The target is a bacterial RidA family protein.

Target sequence: MTIQRGNPPELFNSVQYGFSQAVAASGTRVVSVSGQVAWNADQALIGEGDLHAETTKALENLGVALRSVRAKLDDVISLRIYIVDYKVEESESISRALKAFFPEGKEPTATWVGVSCLANPDFRIEIEAMAVVEDLITQS

Starting binder: DSRRREFEERMQEYRELREAGGTDPELIALVLGVAALNIDDYDAYDEAIRLVRRGEFDRAGRYVRRAFDRQ

Backbone model:
């Protein structure tokens, strides 16, 4: 699997916020992951009222969804992040979670947008992802 | 590498929550689950969470540590 991350100096430093300007990947499978929210398996909100905790739970769920199809966080090439009534002062809560899940050298691309609502009014954040995986026949 | 750094930070956080006592079990489960996502073994997350849900925190931590060290 080949992943190339582009963060040219002509563009702002997005890595400080936890994402790359561009990611190119070649592999055998494209993986699409439905938007993840801060629910546990019993549909209880985790971290309600704490955007960092809600973001962390949504990203944990993303990791679980990826593993169900034999993909990993390192295979993620792009994220879309939807936040209800997003305020710029809240950016640190999201950035800190992204850096924990996509640390230095593993940053996907990202788009962050504020929205008026998500499908369930209890959700504050939803995160969808795309990944590319190289399936190997033999491991060394 | 960065996955080892993240794993070690989450495992240290897990130890601190365990030593503090009285910590919300869902927070403990979240921290260990996040640590387990740094492990290549696809089944590691499920086993870690199974042990935590049974209240076997020391065993869960040892399992996760061993699983990471094997890769």
């Amino acid at each position: 699997m080949t992943i190339q991350r582009g963060n040219p100096p002509e563009l702002f430093n997005s890595v400080q916020y936890g994402f790359s300007q561009a990611v190119a990947a070649s592999g055998t499978r494209v993986v699409s992951v439905s938007g993840q929210v801060a629910w546990n398996a019993d549909q209880a909100l985790i971290g309600e009222g704490d955007l960092h905790a809600e973001t962390t739970k949504a990203l944990e769920n993303l990791g679980v969804a990826l593993r169900s199809v034999r993909a990993k966080l390192d295979d993620v090439i792009s994220l879309r992040i939807y936040i209800v009534d997003y305020k710029v002062e809240e950016s640190e809560s999201i950035s800190r979670a992204l850096k924990a899940f996509f640390p230095e050298g593993k940053e996907p691309t990202a788009t962050w947008v504020g929205v008026s609502c998500l499908a369930n009014p209890d959700f504050r954040i939803e995160i969808e992802a795309m990944a590319v995986v190289e399936d190997l026949i033999t491991q060394s | 590498d960065s996955r080892r750094r993240e794993f070690e930070e989450r495992m240290q956080e897990y130890r601190e929550l365990r030593e503090a006592g009285g910590t919300d079990p869902e927070l403990i489960a979240l921290v260990l689950g996040v640590a387990a996502l740094n492990i290549d073994d696809y089944d590691a997350y499920d086993e870690a969470i199974r042990l935590v849900r049974r209240g076997e925190f020391d065993r869960a931590g040892r399992y996760v540590r061993r699983a990471f060290d094997r890769q």

All structures and outcomes here are computed predictions, plausible but not verified by measurement.

## Mutant 1: R3L

Binder R3, in helix 1, forms a salt bridge with target D74, hydrogen-bonds to the F101 backbone and touches P103 and K106. Does R3L undermine what the parent, the best design so far, already does well?

Prediction: Yes, severely. No reliable bound arrangement emerges, probably because leucine can supply neither the charge nor the hydrogen bond.

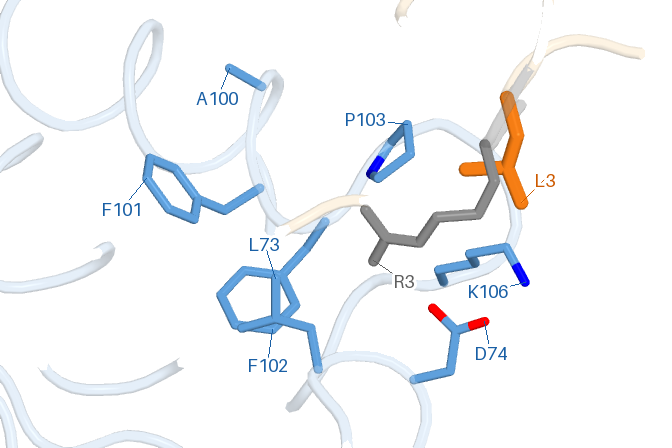
R3L overlaid on the parent's pose near target D74, F101 and P103, with the old side chain gray, the new one orange and target residues blue. These views use one predicted model apiece and draw its polar contacts as dashes; only those that persist from model to model count as bonds in the text.

## Mutant 2: L30F+V34F

In binder helix 2, L30 rests against target T56, K57 and E60, and V34 against target F101. L30F+V34F: keep or toss?

Prediction: Toss; modelled binding worsens sharply. The binder finds no convincing position, perhaps because two aromatic rings overcrowd this face of the helix.

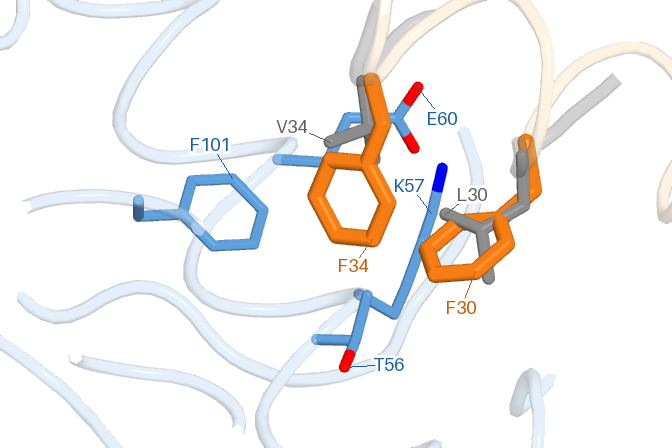
L30F+V34F overlaid on the parent's pose beside target T56, K57, E60 and F101.

## Mutant 3: E26W

Binder E26, early in helix 2, touches I46 in a target loop. Does E26W strengthen binding?

Prediction: No, expected binding is far weaker. The binder's placement becomes uncertain. Tryptophan might seem a good partner for isoleucine, but it may be too bulky here.

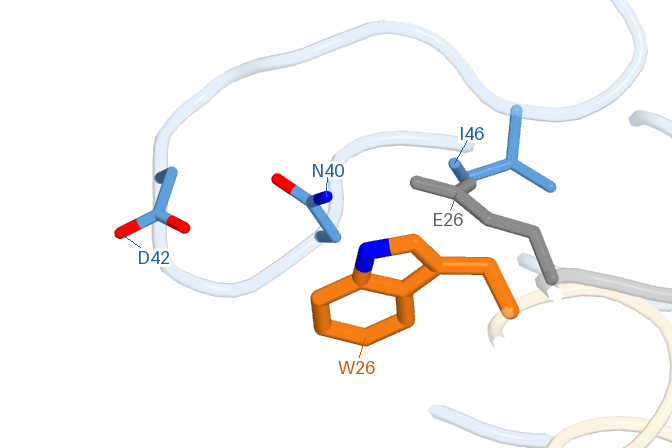
E26W overlaid on the parent's pose near target N40, D42 and I46.

## Mutant 4: E6D+Y42E

Binder E6 touches target A100 and P103. Binder Y42, in helix 3, lies against target R67, R70 and K72 and hydrogen-bonds to the R70 backbone. Is binding enhanced by E6D+Y42E?

Prediction: No, it is greatly diminished in the model, with no dependable complex. Losing the tyrosine's packing is a plausible cause, though the two mutations are not separated.

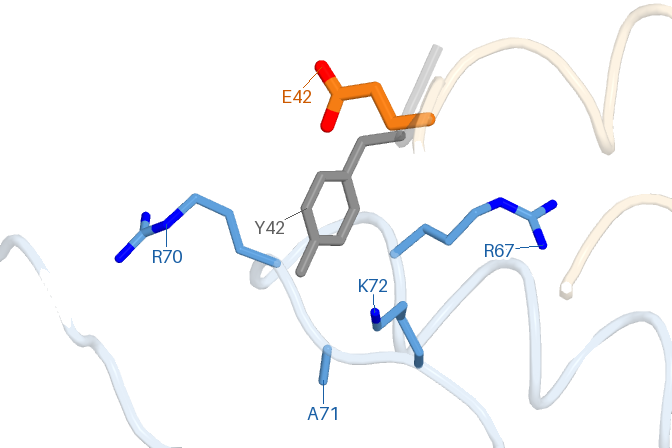
Y42E beside target R67, R70, A71 and K72.

## Mutant 5: E6A+E26D

Binder E6 meets target A100 and P103, and binder E26 meets target I46. Does E6A+E26D undermine the parent's strengths?

Prediction: No, it builds on them and becomes the parent. A6 retains target P103 and D26 retains I46. Binder R3 no longer sits against the like-charged target K106, while binder L37 stops packing against target R67. Smaller side chains may suit these nonpolar partners, but neither mutation can be credited alone.

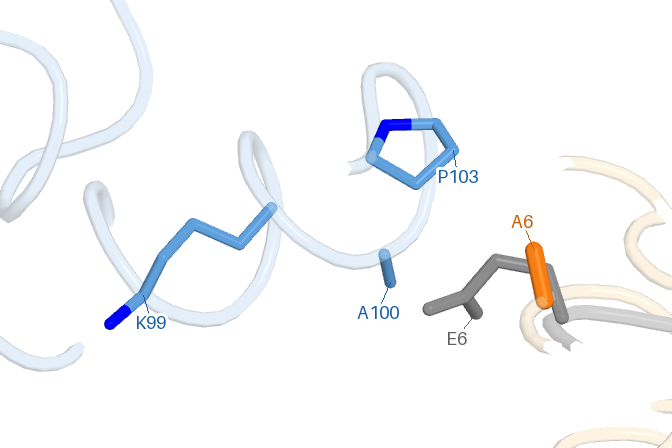
E6A beside target K99, A100 and P103.

## Mutant 6: L30I+Y42D

Binder L30 contacts target T56, K57 and E60, while binder Y42 covers target R67, R70 and K72. Should L30I+Y42D be kept or tossed?

Prediction: Tossed; computed binding is much worse. No trustworthy pose remains. Isoleucine's branch near the backbone could fit poorly, the missing ring could matter, or both.

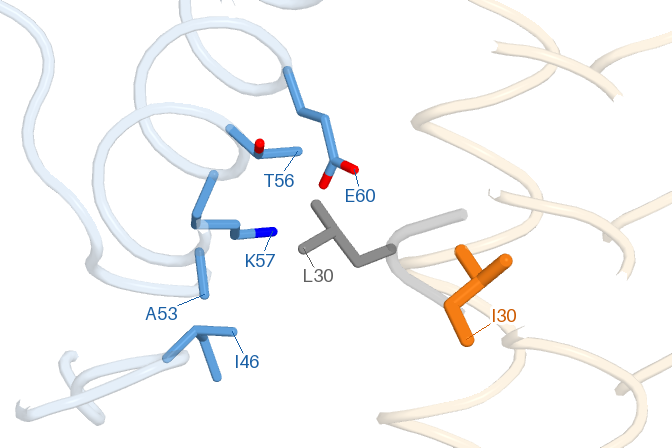
L30I near target T56, K57 and E60.

## Mutant 7: G33N

Binder G33, in helix 2, only grazes target E60. Does G33N strengthen binding?

Prediction: Yes, modelled binding strengthens, and N33 joins the parent. The asparagine lies against target E60 and hydrogen-bonds to it. Binder Y42 gains a hydrogen bond to the target A71 backbone, while binder Y45 loses target V64. The new side chain probably fills space that glycine leaves empty.

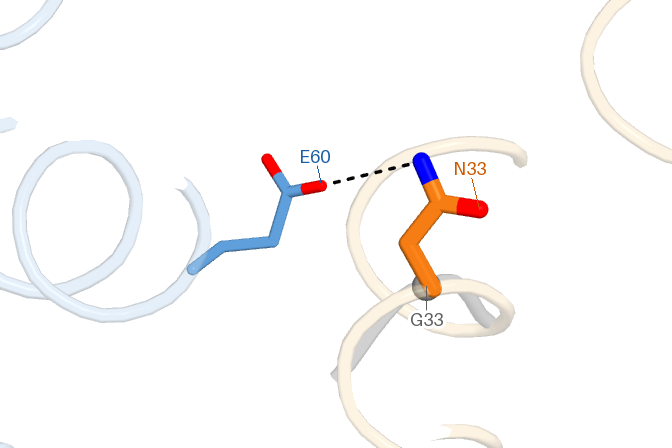
G33N beside target E60.

## Mutant 8: Y42D

Binder Y42 now sits against target R67, R70, A71 and K72, hydrogen-bonding to the R70 and A71 backbones. Is binding enhanced by Y42D?

Prediction: No, expected binding falls steeply. Aspartate forms salt bridges with target R67 and K72 but gives up the tyrosine's packing and hydrogen bonds. Matching this patch's positive charge apparently cannot replace the ring's surface and reach.

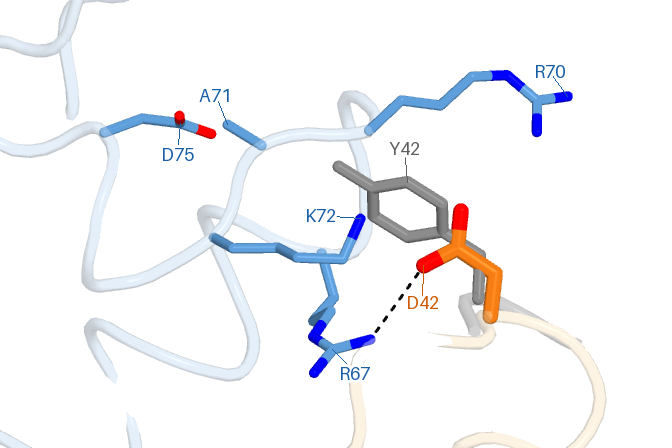
Y42D among target R67, R70, A71 and K72.

## Mutant 9: V34M+D40I

Binder V34 touches target E60 and F101, and binder loop residue D40 brushes target R67 and K72. Does V34M+D40I undermine what the parent does well?

Prediction: Yes, badly. The model cannot place the binder reliably. Methionine may crowd the helix face, and isoleucine removes a negative charge near basic residues; either could be responsible.

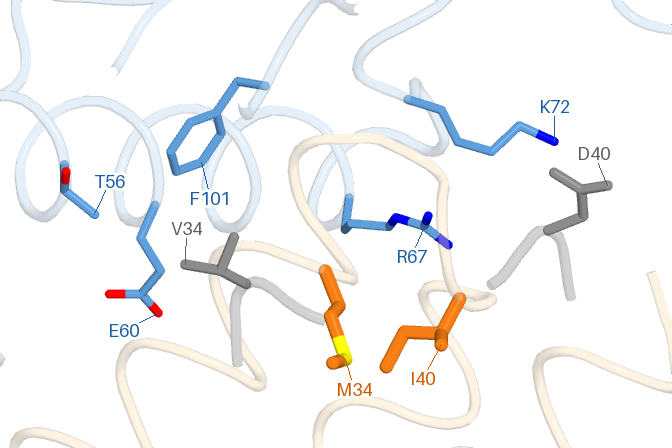
V34M+D40I overlaid on the parent's pose near target E60, R67, K72 and F101.

## Mutant 10: R3Y+L37N

Binder R3 engages target D74, F101 and P103. Binder L37 nestles among target E60, G63, L73 and F101, its backbone hydrogen-bonding to R67. R3Y+L37N: keep or toss?

Prediction: Toss; computed binding worsens greatly. The binder sits differently, with Y3 making no lasting contact and N37 hydrogen-bonding to target D74 and the L73 and D74 backbones. These bonds seem a poor trade for the salt bridge and leucine packing.

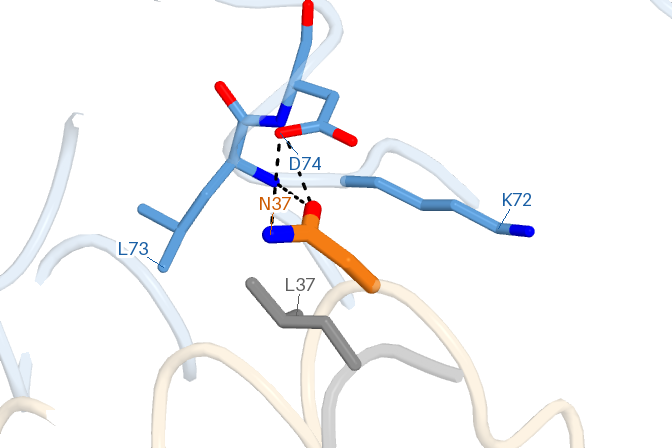
L37N near target K72, L73 and D74, with the parent overlaid on the new pose.

## Mutant 11: S2F+R3M

Binder S2 touches target P103 and E104 and hydrogen-bonds to the E104 backbone; its neighbor R3 pairs with target D74. Does S2F+R3M strengthen binding?

Prediction: No, modelled binding is much weaker. F2 keeps only target P103, M3 has no stable partner, and binder R5 loses a salt bridge to target E104. Helix 1 appears to depend on polar links that these hydrophobic side chains cannot make.

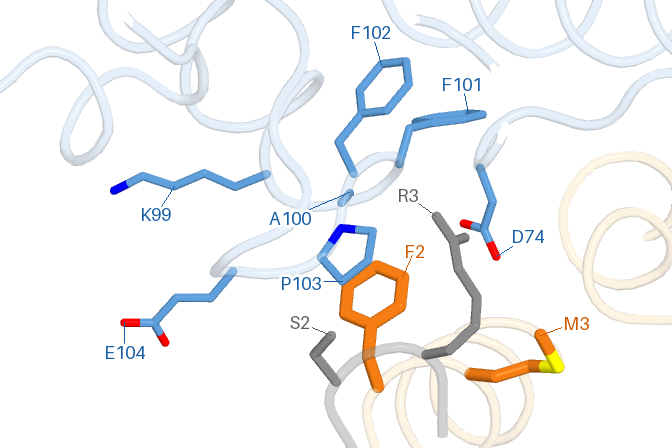
S2F+R3M near target D74, F101, P103 and E104.

## Mutant 12: S2A+Y42D

Binder S2 and Y42 both hydrogen-bond to the target's backbone, the first at E104 and the second at R70 and A71. Is binding enhanced by S2A+Y42D?

Prediction: No, it is expected to drop sharply. A2 touches target P103 and D42 forms a salt bridge with R67, but those backbone bonds disappear. Y42D is costly alone, so the effect of S2A is unclear.

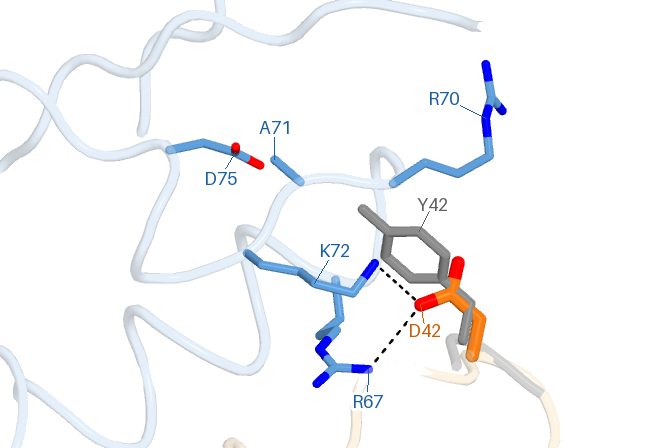
Y42D near target R67, R70, A71 and K72.

## Mutant 13: D40H

Binder D40 makes only glancing contact with target R67 and K72. Does D40H undermine the parent's fit?

Prediction: Yes, severely, leaving no credible pose. Such light contacts hardly explain so large an effect. Aspartate may offer longer-range attraction to the basic patch or help shape the binder's loop.

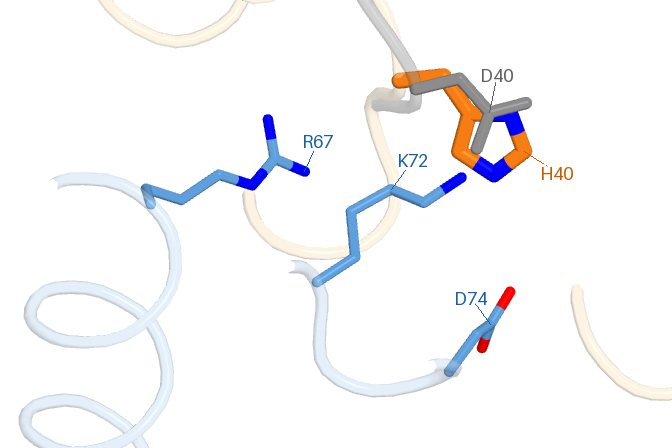
D40H near target R67, K72 and D74.

## Mutant 14: A6Y+Y42D

Binder A6 touches target P103, and binder Y42 lies along target R67 and R70 to K72. A6Y+Y42D: keep or toss?

Prediction: Toss; modelled binding is far worse. Y6 reaches target A100 and F101, and D42 pairs with R67 and K72, but the salt bridge from binder R5 to target E104 is lost. Y42D could account for the decline, and Y6 does not rescue it.

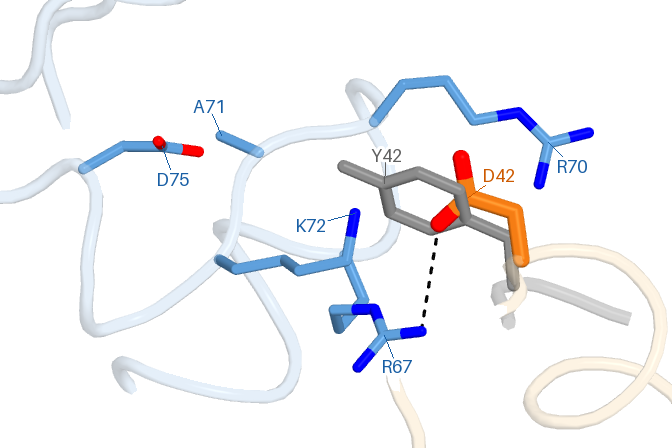
Y42D beside target R67, K72 and D75.

## Mutant 15: I49H+R53H

Binder I49 and R53, both in helix 3, have no consistent contact with the target. Does I49H+R53H strengthen binding?

Prediction: Yes, computed binding strengthens, and both histidines are carried forward. H49 just brushes target E60 and V64, H53 still has no regular partner, and binder N33 loses its hydrogen bond to target E60. The contacts do not explain the gain.

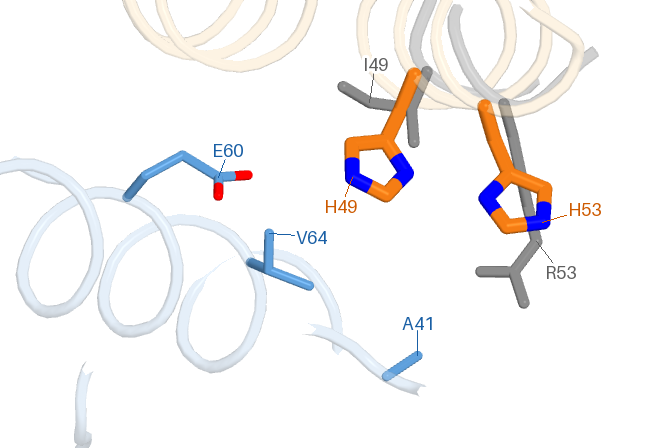
I49H+R53H with target A41, E60 and V64.

## Mutant 16: R10Y

Binder R10, in helix 1, skims target A100. Is binding enhanced by R10Y?

Prediction: No, expected binding is much diminished. Y10 meets target E60, while binder A6 loses target P103 and binder Y42 stops packing against target A71. Accommodating the ring may pull the binder away from better contacts.

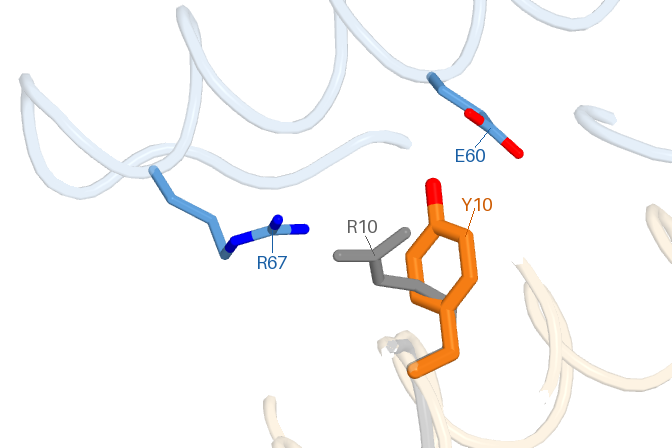
R10Y near target E60 and R67, with the parent overlaid on the new pose.

## Mutant 17: H49M

Binder H49 lightly touches target E60 and V64. Does H49M undermine what the parent does well?

Prediction: Yes, it undermines it, so H49 stays. M49 grazes the same residues, and binder N33 regains its hydrogen bond to target E60, so that bond does not guarantee a better design. Polar histidine may suit this spot better than methionine, though the contacts leave the reason open.

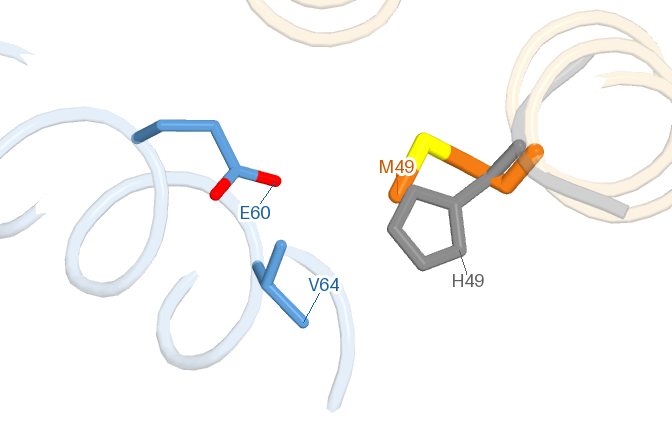
H49M beside target E60 and V64.

## Mutant 18: S2A+L37I

Binder S2 contacts target P103 and E104, and binder L37 fits among target E60, G63, L73 and F101. S2A+L37I: keep or toss?

Prediction: Toss; modelled binding deteriorates greatly. No clear docking position emerges. Alanine lacks serine's hydroxyl and isoleucine branches differently from leucine, so lost hydrogen bonding, poorer shape or both may be to blame.

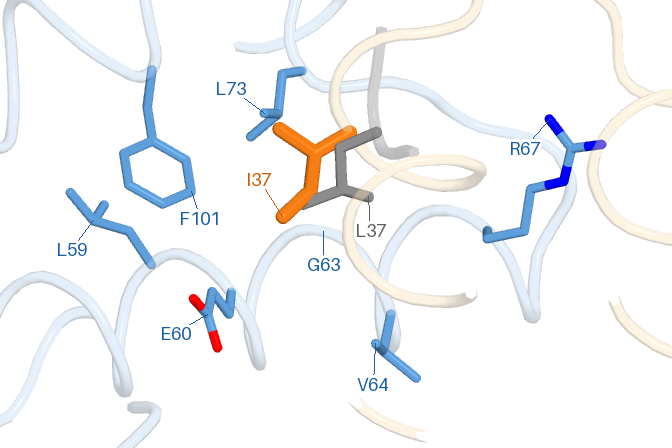
L37I among target E60, G63, L73 and F101.

## Mutant 19: D26K+L37G

Binder D26 touches target I46, while L37, at the other end of helix 2, meets target E60, G63, L73 and F101. Does D26K+L37G strengthen binding?

Prediction: No, computed binding is far weaker, with no well-defined complex. Glycine removes the leucine's packing and may loosen the helix, and the charge reversal at position 26 could also contribute.

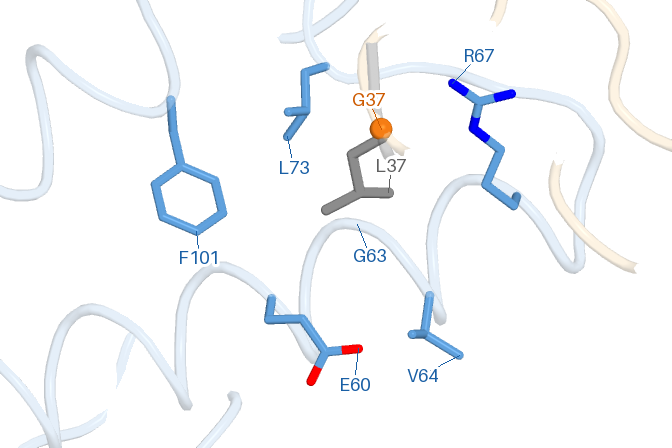
L37G overlaid on the parent's pose near target E60, G63, L73 and F101.

## The design and its interface

The overall best is mutant 15, which carries E6A+E26D+G33N+I49H+R53H and is predicted to bind far better than the starting binder.

Final binder: DSRRRAFEERMQEYRELREAGGTDPDLIALVLNVAALNIDDYDAYDEAHRLVHRGEFDRAGRYVRRAFDRQ

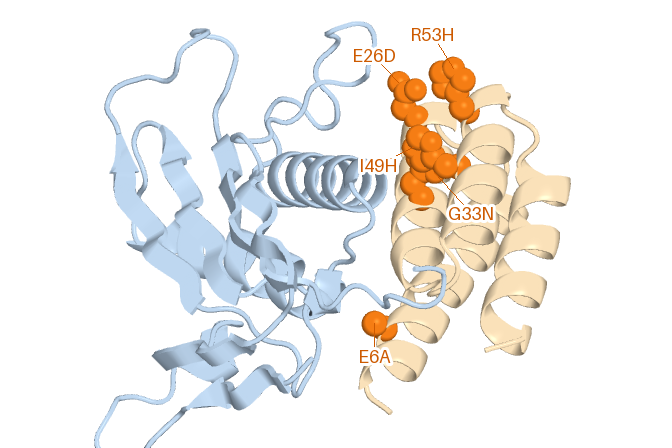
The whole final complex, with the target pale blue, the binder pale orange and side chains that differ from the start as orange spheres.

What does this target want from a binder? The predictions favor arginine at binder position 3, pairing with target D74 and bonding to the F101 backbone, and tyrosine at 42, covering target R67 and the R70 to K72 loop. They also favor aspartate at binder position 40, which forms a salt bridge with target K72 in the final model. Single mutations support all three choices.

Along binder helix 2, the favored surface is L30, V34 and L37 against the target's T56 to G63 stretch, L73 and F101, although this evidence comes from paired mutations. Binder N33 adds a polar partner for target E60. Toward the edges, the predictions lean to small binder residues, S2 and A6, near target P103, a short acidic side chain at binder position 26, and histidine over methionine at 49.

The predictions argue against bulky rings at binder positions 10 and 26, enlarging the side chains at 30 and 34, removing the charges at 3 and 40, and trading Y42 for an acid, even when the trade creates salt bridges.